Researcher: The starting design is a helical minibinder of 82 residues, aimed at a WYL domain-containing protein from an unclassified Ruminococcus.

Target sequence: MKNIKGGEVSSVKPPTDEKPQGFVVDVFPPERFEIVTFKIRRYLLDKMIEQLGNTVSSREDFDDPEYAIVRASCGINRQFYLWVMRYGDGLEIVSPKDIRKGFAEELKKVSDKYSDV

Starting binder: MPDREATIEELKEYFFLLLEVHKKNNPELYKSLAENYEEFIDDGVKALKDLVLDAYYDLVNHGIVSDKFGEFEEFVEWIKKQ

This is the structural model for those sequences.
Amino acid sequence: MKNIKGGEVSSVKPPTDEKPQGFVVDVFPPERFEIVTFKIRRYLLDKMIEQLGNTVSSREDFDDPEYAIVRASCGINRQFYLWVMRYGDGLEIVSPKDIRKGFAEELKKVSDKYSDV
Amino acid sequence: MPDREATIEELKEYFFLLLEVHKKNNPELYKSLAENYEEFIDDGVKALKDLVLDAYYDLVNHGIVSDKFGEFEEFVEWIKKQ
């Protein structure tokens, strides 16, 4: 698959020197990249753009003005889900639905360790 | 906010016009938007409006389309009339 990213036009590099195709948490390679849609508390917007980089798309949620919608290419792995968790209830994965469900499953694993409280 | 409502059929038409612009310019965004359409099309008018807005703002934020509308109200008026 050919990836079209801005790169050095004047330099010749091995084919494996291409930059990652999205936001990657830590150095661990993701299983895949997906465009993820987040619904976030509006006060988090600047932080999210800072972390997700210049490939992010953002807009208001006009039905829920305390929130913004952010879309970005993200590497999907356990570290990605841990990164989502650091924002608590201020960040929600909307799509794709399999990633939304994958995060909910990670939350359940954590919650189950505290089921006696 | 403008209170005129676009119909489901109008929103579908609008979404696919925007999707065609993505198809040539943004293959990763095109794939994401198309898959989201399949996942959310049956979730009603609000979900379809969200799909249209996602498709539009993806073009604007990725610099594929210059800011066609100066204000959100102009965009909403435009999609309601399309």

How does it sit?

Modeller: Binder helix 2 lies against the target's Ile35 and its Val94 to Lys97 stretch. Helix 3 runs along target residues 55 to 63, and its Asp50, Asp54 and Asp58 form salt bridges with the target's Arg59 or Arg71. All structures and outcomes here come from comparing computed predictions, with nothing measured.

Researcher: What does Asp50→Asn do in the binder?

Modeller: It gives an equally good predicted binder, more or less, and is not kept. Asp50 bridges to the target's Arg59 but sits near its negative Asp61 and Asp63. Neutral asparagine hydrogen-bonds to Arg59 instead, the pose shifts, and binder Lys46 loses its bridge to Asp63. Lost attraction and relieved repulsion may cancel.

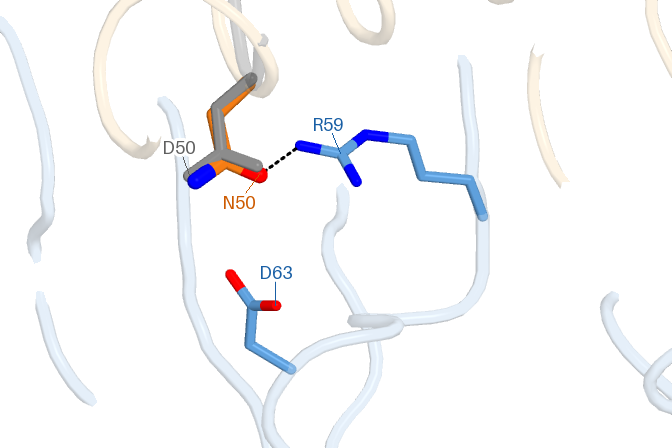
Asp50→Asn by target Arg59 and Asp63, with the old binder overlaid on the new pose; old side chains are gray, new ones orange and target residues blue. Throughout, dashed lines are the polar contacts of just the one model drawn; the text counts only contacts that most of the models share.

Researcher: And Lys46→Asn + Asp54→Glu + Asp58→Phe?

Modeller: This mutant is a far poorer predicted binder, with no reliable placement. The original helix 3 residues pair with the target's Asp63, Arg59 and Arg71, respectively. Removing charges and lengthening an acid probably disrupts that pairing, though the mutations can't be judged separately.

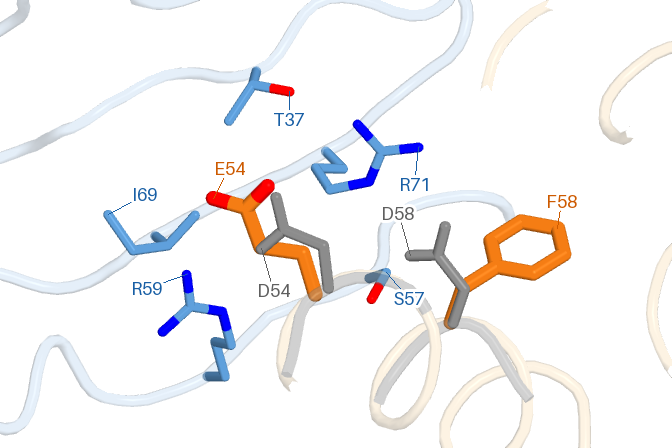
Asp54→Glu and Asp58→Phe overlaid on the earlier pose, near target Ser57, Arg59 and Arg71.

Researcher: What about Glu28→Asp + Leu29→Lys + Phe40→Asn, on helix 2?

Modeller: A much poorer predicted binder results, and its position is uncertain. Glu28 only grazes the target's Ile35, but Leu29 rests on it, and Phe40 covers target Val94, Ser95 and Lys97. Polar replacements plausibly give up that hydrophobic packing.

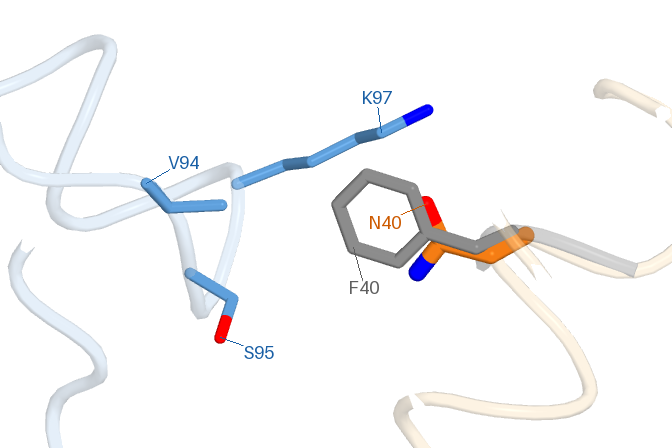
Phe40→Asn overlaid on the earlier pose, by target Val94, Ser95 and Lys97.

Researcher: How does Ser32→Asp + Leu33→Tyr + Phe72→Leu fare?

Modeller: It is a far poorer predicted binder that finds no dependable pose. Ser32 sits against the target's Ile35 and hydrogen-bonds to its Arg71, which Leu33 just brushes. Phe72, in helix 4, has no lasting target contact. Added charge and bulk may crowd the spot beside Ile35.

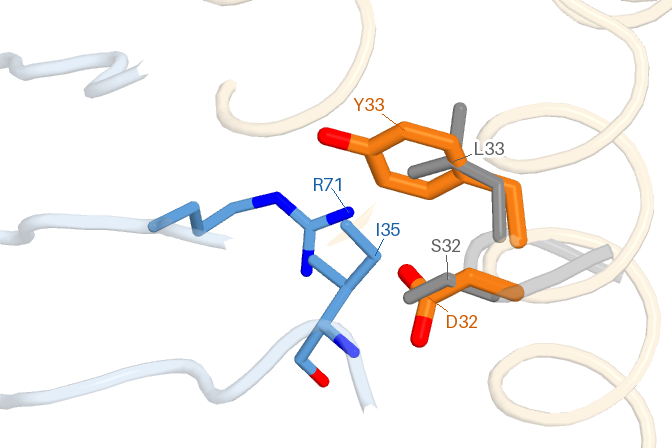
Ser32→Asp and Leu33→Tyr overlaid on the earlier pose, near target Ile35 and Arg71.

Researcher: Take Met1→Gln + Tyr57→Leu + Asn61→Arg.

Modeller: That makes a much poorer predicted binder, with no trustworthy docking. Met1 has no steady partner. Tyr57 lies against the target's Arg59, while Asn61 touches target Ser57 and hydrogen-bonds to the Ser58 backbone. Losing the ring or the short amide could each hurt.

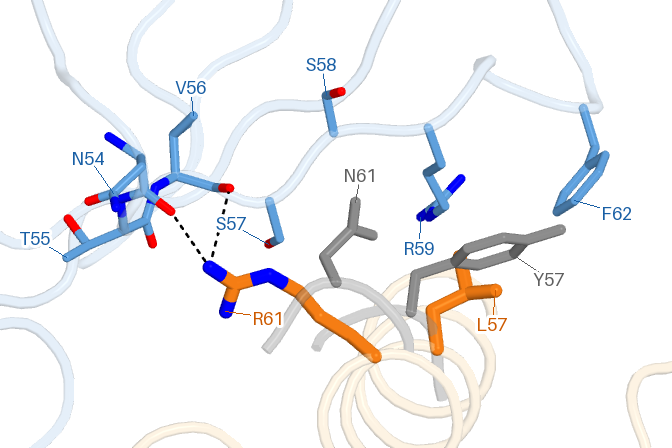
Asn61→Arg and Tyr57→Leu beside target residues Asn54 to Arg59 and Phe62.

Researcher: What happens with Leu53→Tyr + Asn61→Asp?

Modeller: The mutant is a poorer predicted binder. Yet Tyr53 meets the target's Arg59 and Phe62 as leucine does, and Asp61 keeps asparagine's contacts with target Ser57 and Ser58. The contacts don't explain the drop.

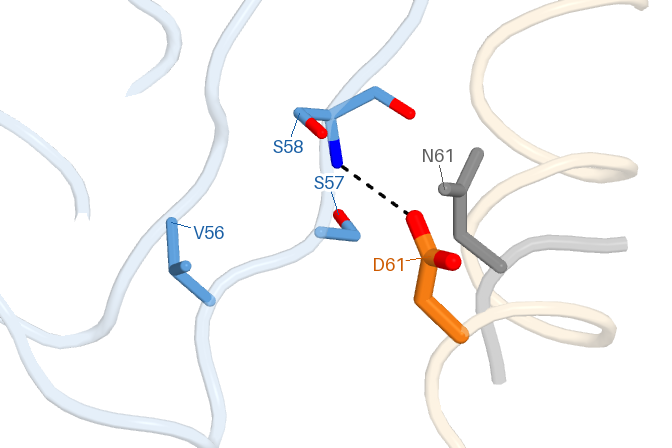
Asn61→Asp beside target Val56, Ser57 and Ser58.

Researcher: And Tyr57→Glu alone?

Modeller: It is a far poorer predicted binder. Glutamate touches the target's Arg59 and Ser57 but forms no salt bridge. The pose shifts, bringing binder Asn61 and His62 against target Val56 and taking Leu53 off target Phe62. I infer that a broad aromatic face suits this arginine better than an opposite charge.

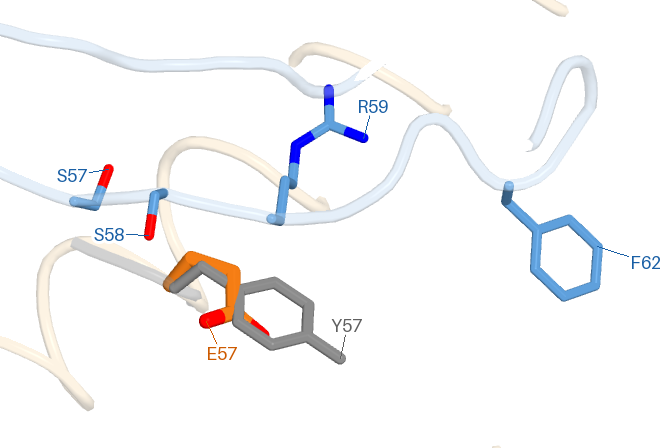
Tyr57→Glu among target Ser57, Ser58, Arg59 and Phe62.

Researcher: What does Asp50→Trp give?

Modeller: A far poorer predicted binder, which can't be placed with confidence. The bridge to the target's Arg59 is no longer possible, but asparagine gives that up without harm. The likelier trouble is a bulky, mostly nonpolar ring in a charged patch.

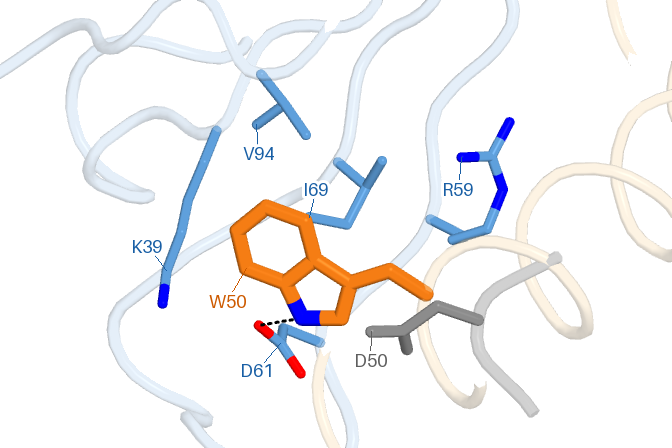
Asp50→Trp with target Lys39, Arg59, Asp61, Ile69 and Val94.

Researcher: How about Glu35→Arg?

Modeller: This is a better predicted binder and becomes the working design. On helix 2, Glu35 sits near the target's Glu34, like charge against like. Arginine forms salt bridges with Glu34 and target Asp98 and leans on target Pro96, apparently turning repulsion into attraction.

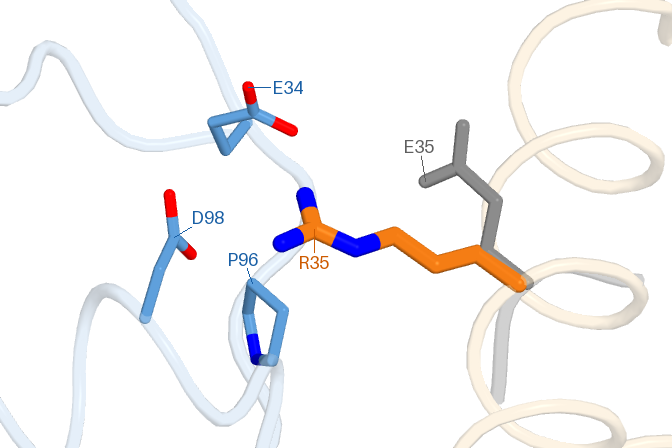
Glu35→Arg with target Glu34, Pro96 and Asp98.

Researcher: On that background, what of Met1→Phe + Gly63→Lys + Phe72→Leu?

Modeller: The result is a better predicted binder, and all three mutations enter the working design. None of these positions holds a steady target contact before or after, although binder Pro2 now meets target Phe62. The effect may be indirect, and no single mutation can take the credit.

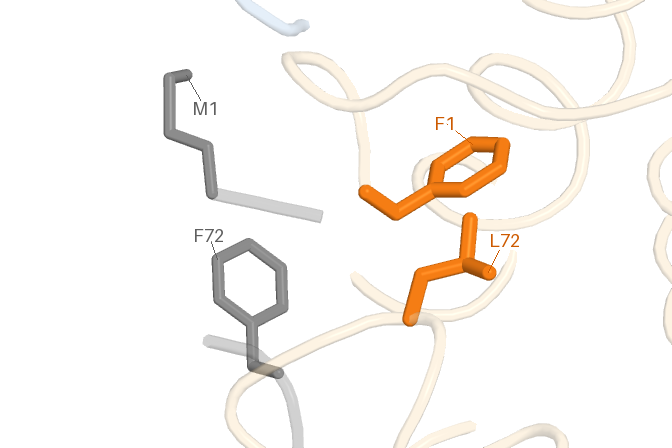
Met1→Phe and Phe72→Leu, with the old binder overlaid on the new pose and no target residue close enough to draw.

Researcher: And Leu53→Glu + Tyr57→Asn?

Modeller: Together they make a much poorer predicted binder. Both still touch the target's Arg59, but position 53 leaves target Phe62, as does Pro2, and Asn61 loses its bond to the target's Ser58 backbone. Binder Leu29 and Asp58 pick up target Val56. Polar side chains seem to cover the Arg59 and Phe62 surface badly.

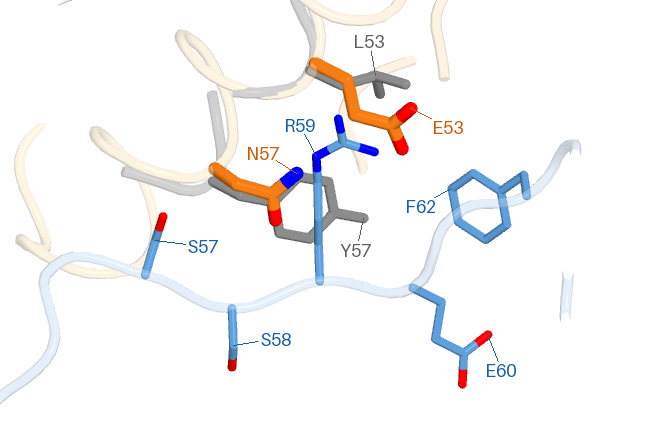
Tyr57→Asn and Leu53→Glu along target Ser57 to Glu60 and Phe62.

Researcher: What about Leu29→Ile + Asp50→Tyr + Tyr57→Leu?

Modeller: It is a far poorer predicted binder. Ile29 stays on the target's Ile35 and Leu57 on its Arg59. Tyr50 gives up the salt bridge, spreads over target Arg59, Phe62 and Asp63, and hydrogen-bonds to Asp63. But the pose moves, and binder Pro2, Asp43 and Asp58 lose contacts with target Phe62, Lys97 and Arg71, respectively. Gains at one position can come with losses across the interface.

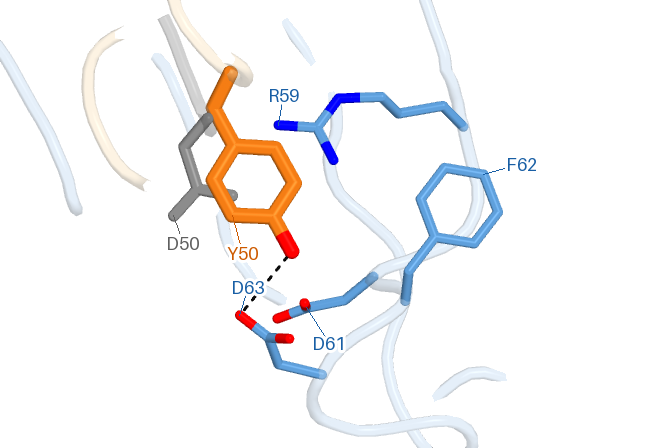
Asp50→Tyr by target Arg59, Asp61, Phe62 and Asp63.

Researcher: How does Arg35→Met + Lys46→Tyr + Leu53→Arg do?

Modeller: It yields a much poorer predicted binder without a settled pose. Methionine can't keep the bridges to target Glu34 and Asp98, nor tyrosine the one to target Asp63. Arg53 would also put positive charge beside the target's Arg59. Any of these might contribute.

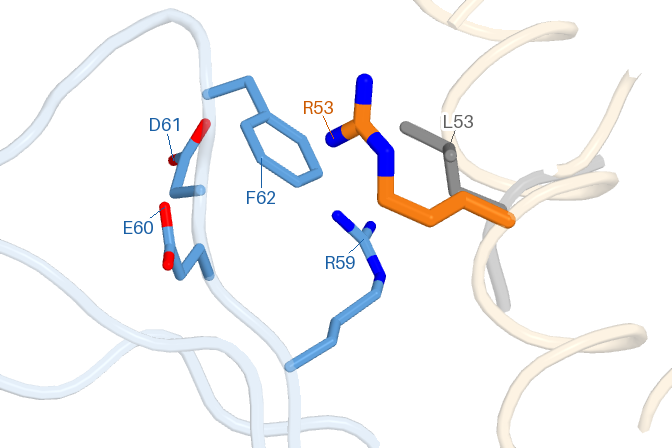
Leu53→Arg overlaid on the earlier pose, by target Arg59 to Phe62.

Researcher: And Glu39→Arg?

Modeller: That mutant is a far poorer predicted binder, with no reliable docking. Glu39, on helix 2, lies against the target's Lys97 and shares hydrogen bonds with it that involve the backbone. Arginine would face that lysine with a like charge, a plausible cause.

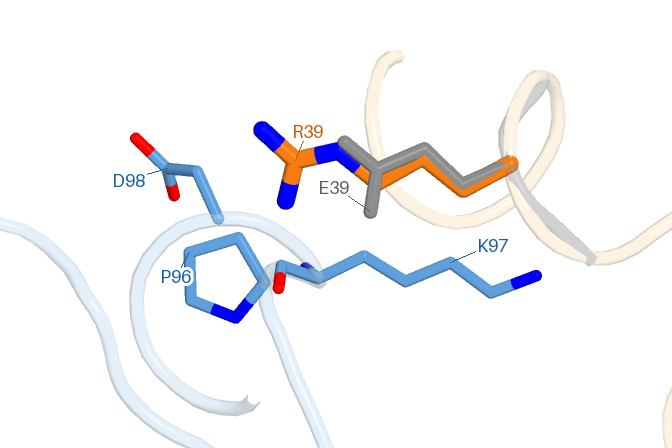
Glu39→Arg overlaid on the earlier pose, beside target Pro96, Lys97 and Asp98.

Researcher: What comes of Leu29→Lys + Phe40→Leu + Asp50→Glu?

Modeller: A much poorer predicted binder, whose placement is unresolved. Lysine brings charge to the target's Ile35, leucine removes the ring lying on its Ser95 and Lys97, and glutamate lengthens an acid near its Asp61 and Asp63. Both mutants with Leu29→Lys fare badly, but each also changes Phe40, so blame stays open.

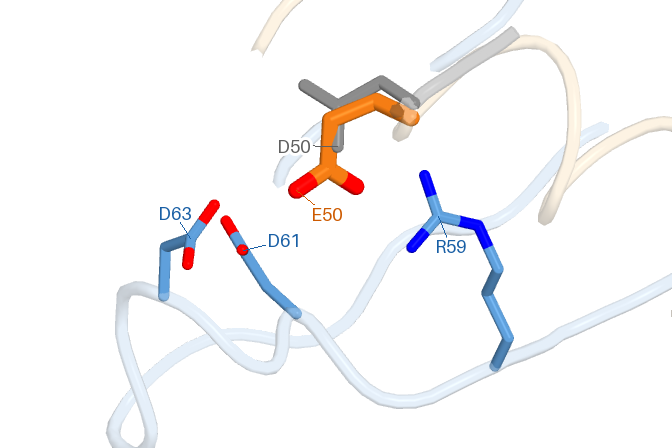
Asp50→Glu overlaid on the earlier pose, near target Arg59, Asp61 and Asp63.

Researcher: Consider Asp50→Asn + Val65→Lys.

Modeller: This is a better predicted binder, and the working design takes both. Asn50 hydrogen-bonds to the target's Arg59 in place of the salt bridge and removes the like charge near its Asp61 and Asp63. Loop position 65 has no steady target contact either way. Binder Tyr57 and Lys80 now reach target Phe62, while Pro2 leaves it and Lys46 loses its bridge. Asp50→Asn alone makes no difference in the starting design, so the gain may depend on Lys65 or the other accumulated mutations.

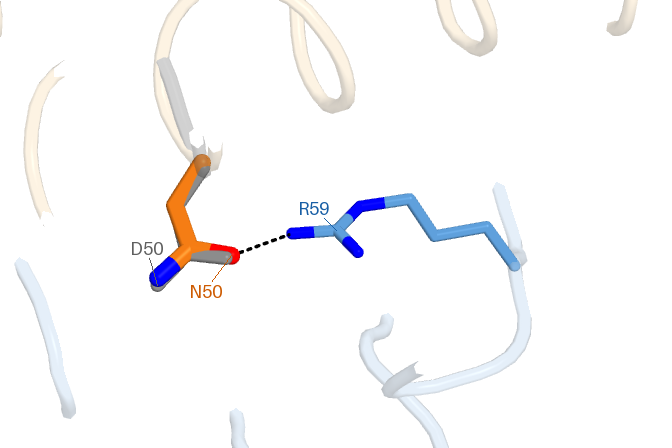
Asp50→Asn next to target Arg59.

Researcher: What does Glu39→Arg do in this working design?

Modeller: Here it is a poorer predicted binder, by a smaller margin than before. Arg39 still touches the target's Lys97, but glutamate's hydrogen bonds are gone and like charges sit close, which supports the earlier reading.

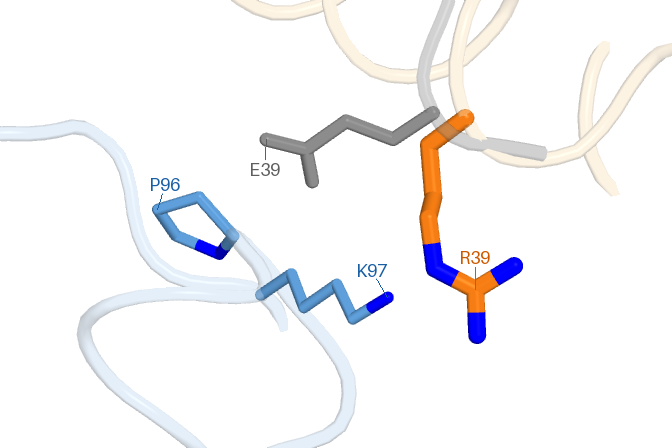
Glu39→Arg by target Pro96 and Lys97.

Researcher: And Lys46→Asn + Asn50→Gln?

Modeller: The mutant is a comparable predicted binder, so the working design stands. Lys46 by now only skims the target's Asp63, and Asn46 has no steady contact. The longer Gln50 hydrogen-bonds to target Asp61 and Asp63 as well as Arg59. Binder Tyr57 and Asn61 gain bonds to target Ser57, but Tyr57 leaves target Phe62 and His62 leaves target Thr55. These exchanges seem to balance.

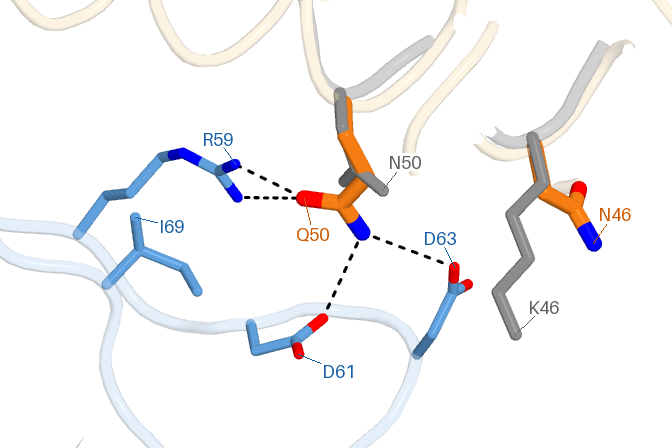
Asn50→Gln and Lys46→Asn with target Arg59, Asp61, Asp63 and Ile69.

Researcher: What about Phe40→Tyr?

Modeller: As a predicted binder it is about level, and it is not adopted. The ring stays on the target's Ser95 and Lys97, and the hydroxyl allows a hydrogen bond to the target's Val94 backbone. Binder Asp43 loses its bridge to Lys97, perhaps offsetting that.

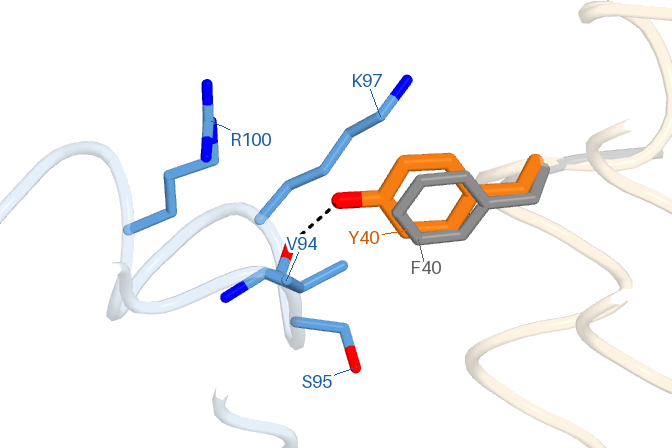
Phe40→Tyr with target Val94, Ser95, Lys97 and Arg100.

Researcher: Which design is best overall?

Modeller: The one carrying Met1→Phe + Glu35→Arg + Asp50→Asn + Gly63→Lys + Val65→Lys + Phe72→Leu. It is a far better predicted binder than the start, with a confidently modelled interface.

Its sequence: FPDREATIEELKEYFFLLLEVHKKNNPELYKSLARNYEEFIDDGVKALKNLVLDAYYDLVNHKIKSDKFGELEEFVEWIKKQ

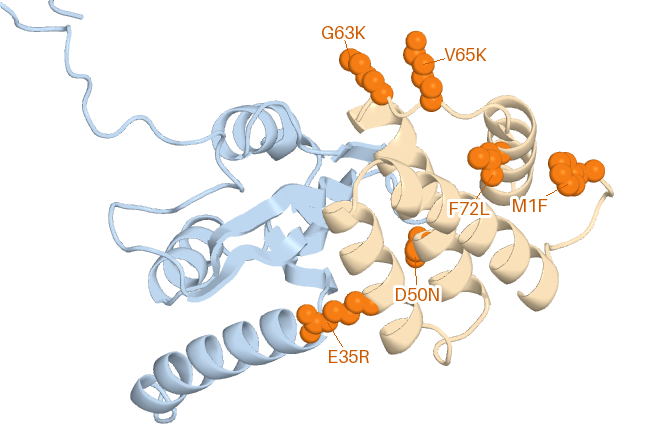
The whole final complex, with the target pale blue, the binder pale orange and side chains that differ from the start as orange spheres.

Researcher: So what does this target want from a binder?

Modeller: On helix 2, the predictions favor arginine at 35, facing the target's Glu34 and Asp98, and glutamate at 39, against its Lys97. Either phenylalanine or tyrosine serves at 40. Leu29 and the small Ser32 fit against target Ile35, though they are changed only in groups.

On helix 3, they favor tyrosine at 57 over the target's Arg59 and Phe62, and a neutral amide is well tolerated at 50. The best design also retains Leu53 on that surface, Asp54 and Asp58 paired with target Arg59 and Arg71, and Asn61 and His62 along target Thr55 to Ser58, although no mutant tests these singly.

The predictions argue against like charges at 35 and 39, a large ring at 50, and giving up the ring at 57. Positions outside the interface are worth varying, but their computed benefit appears only in combinations.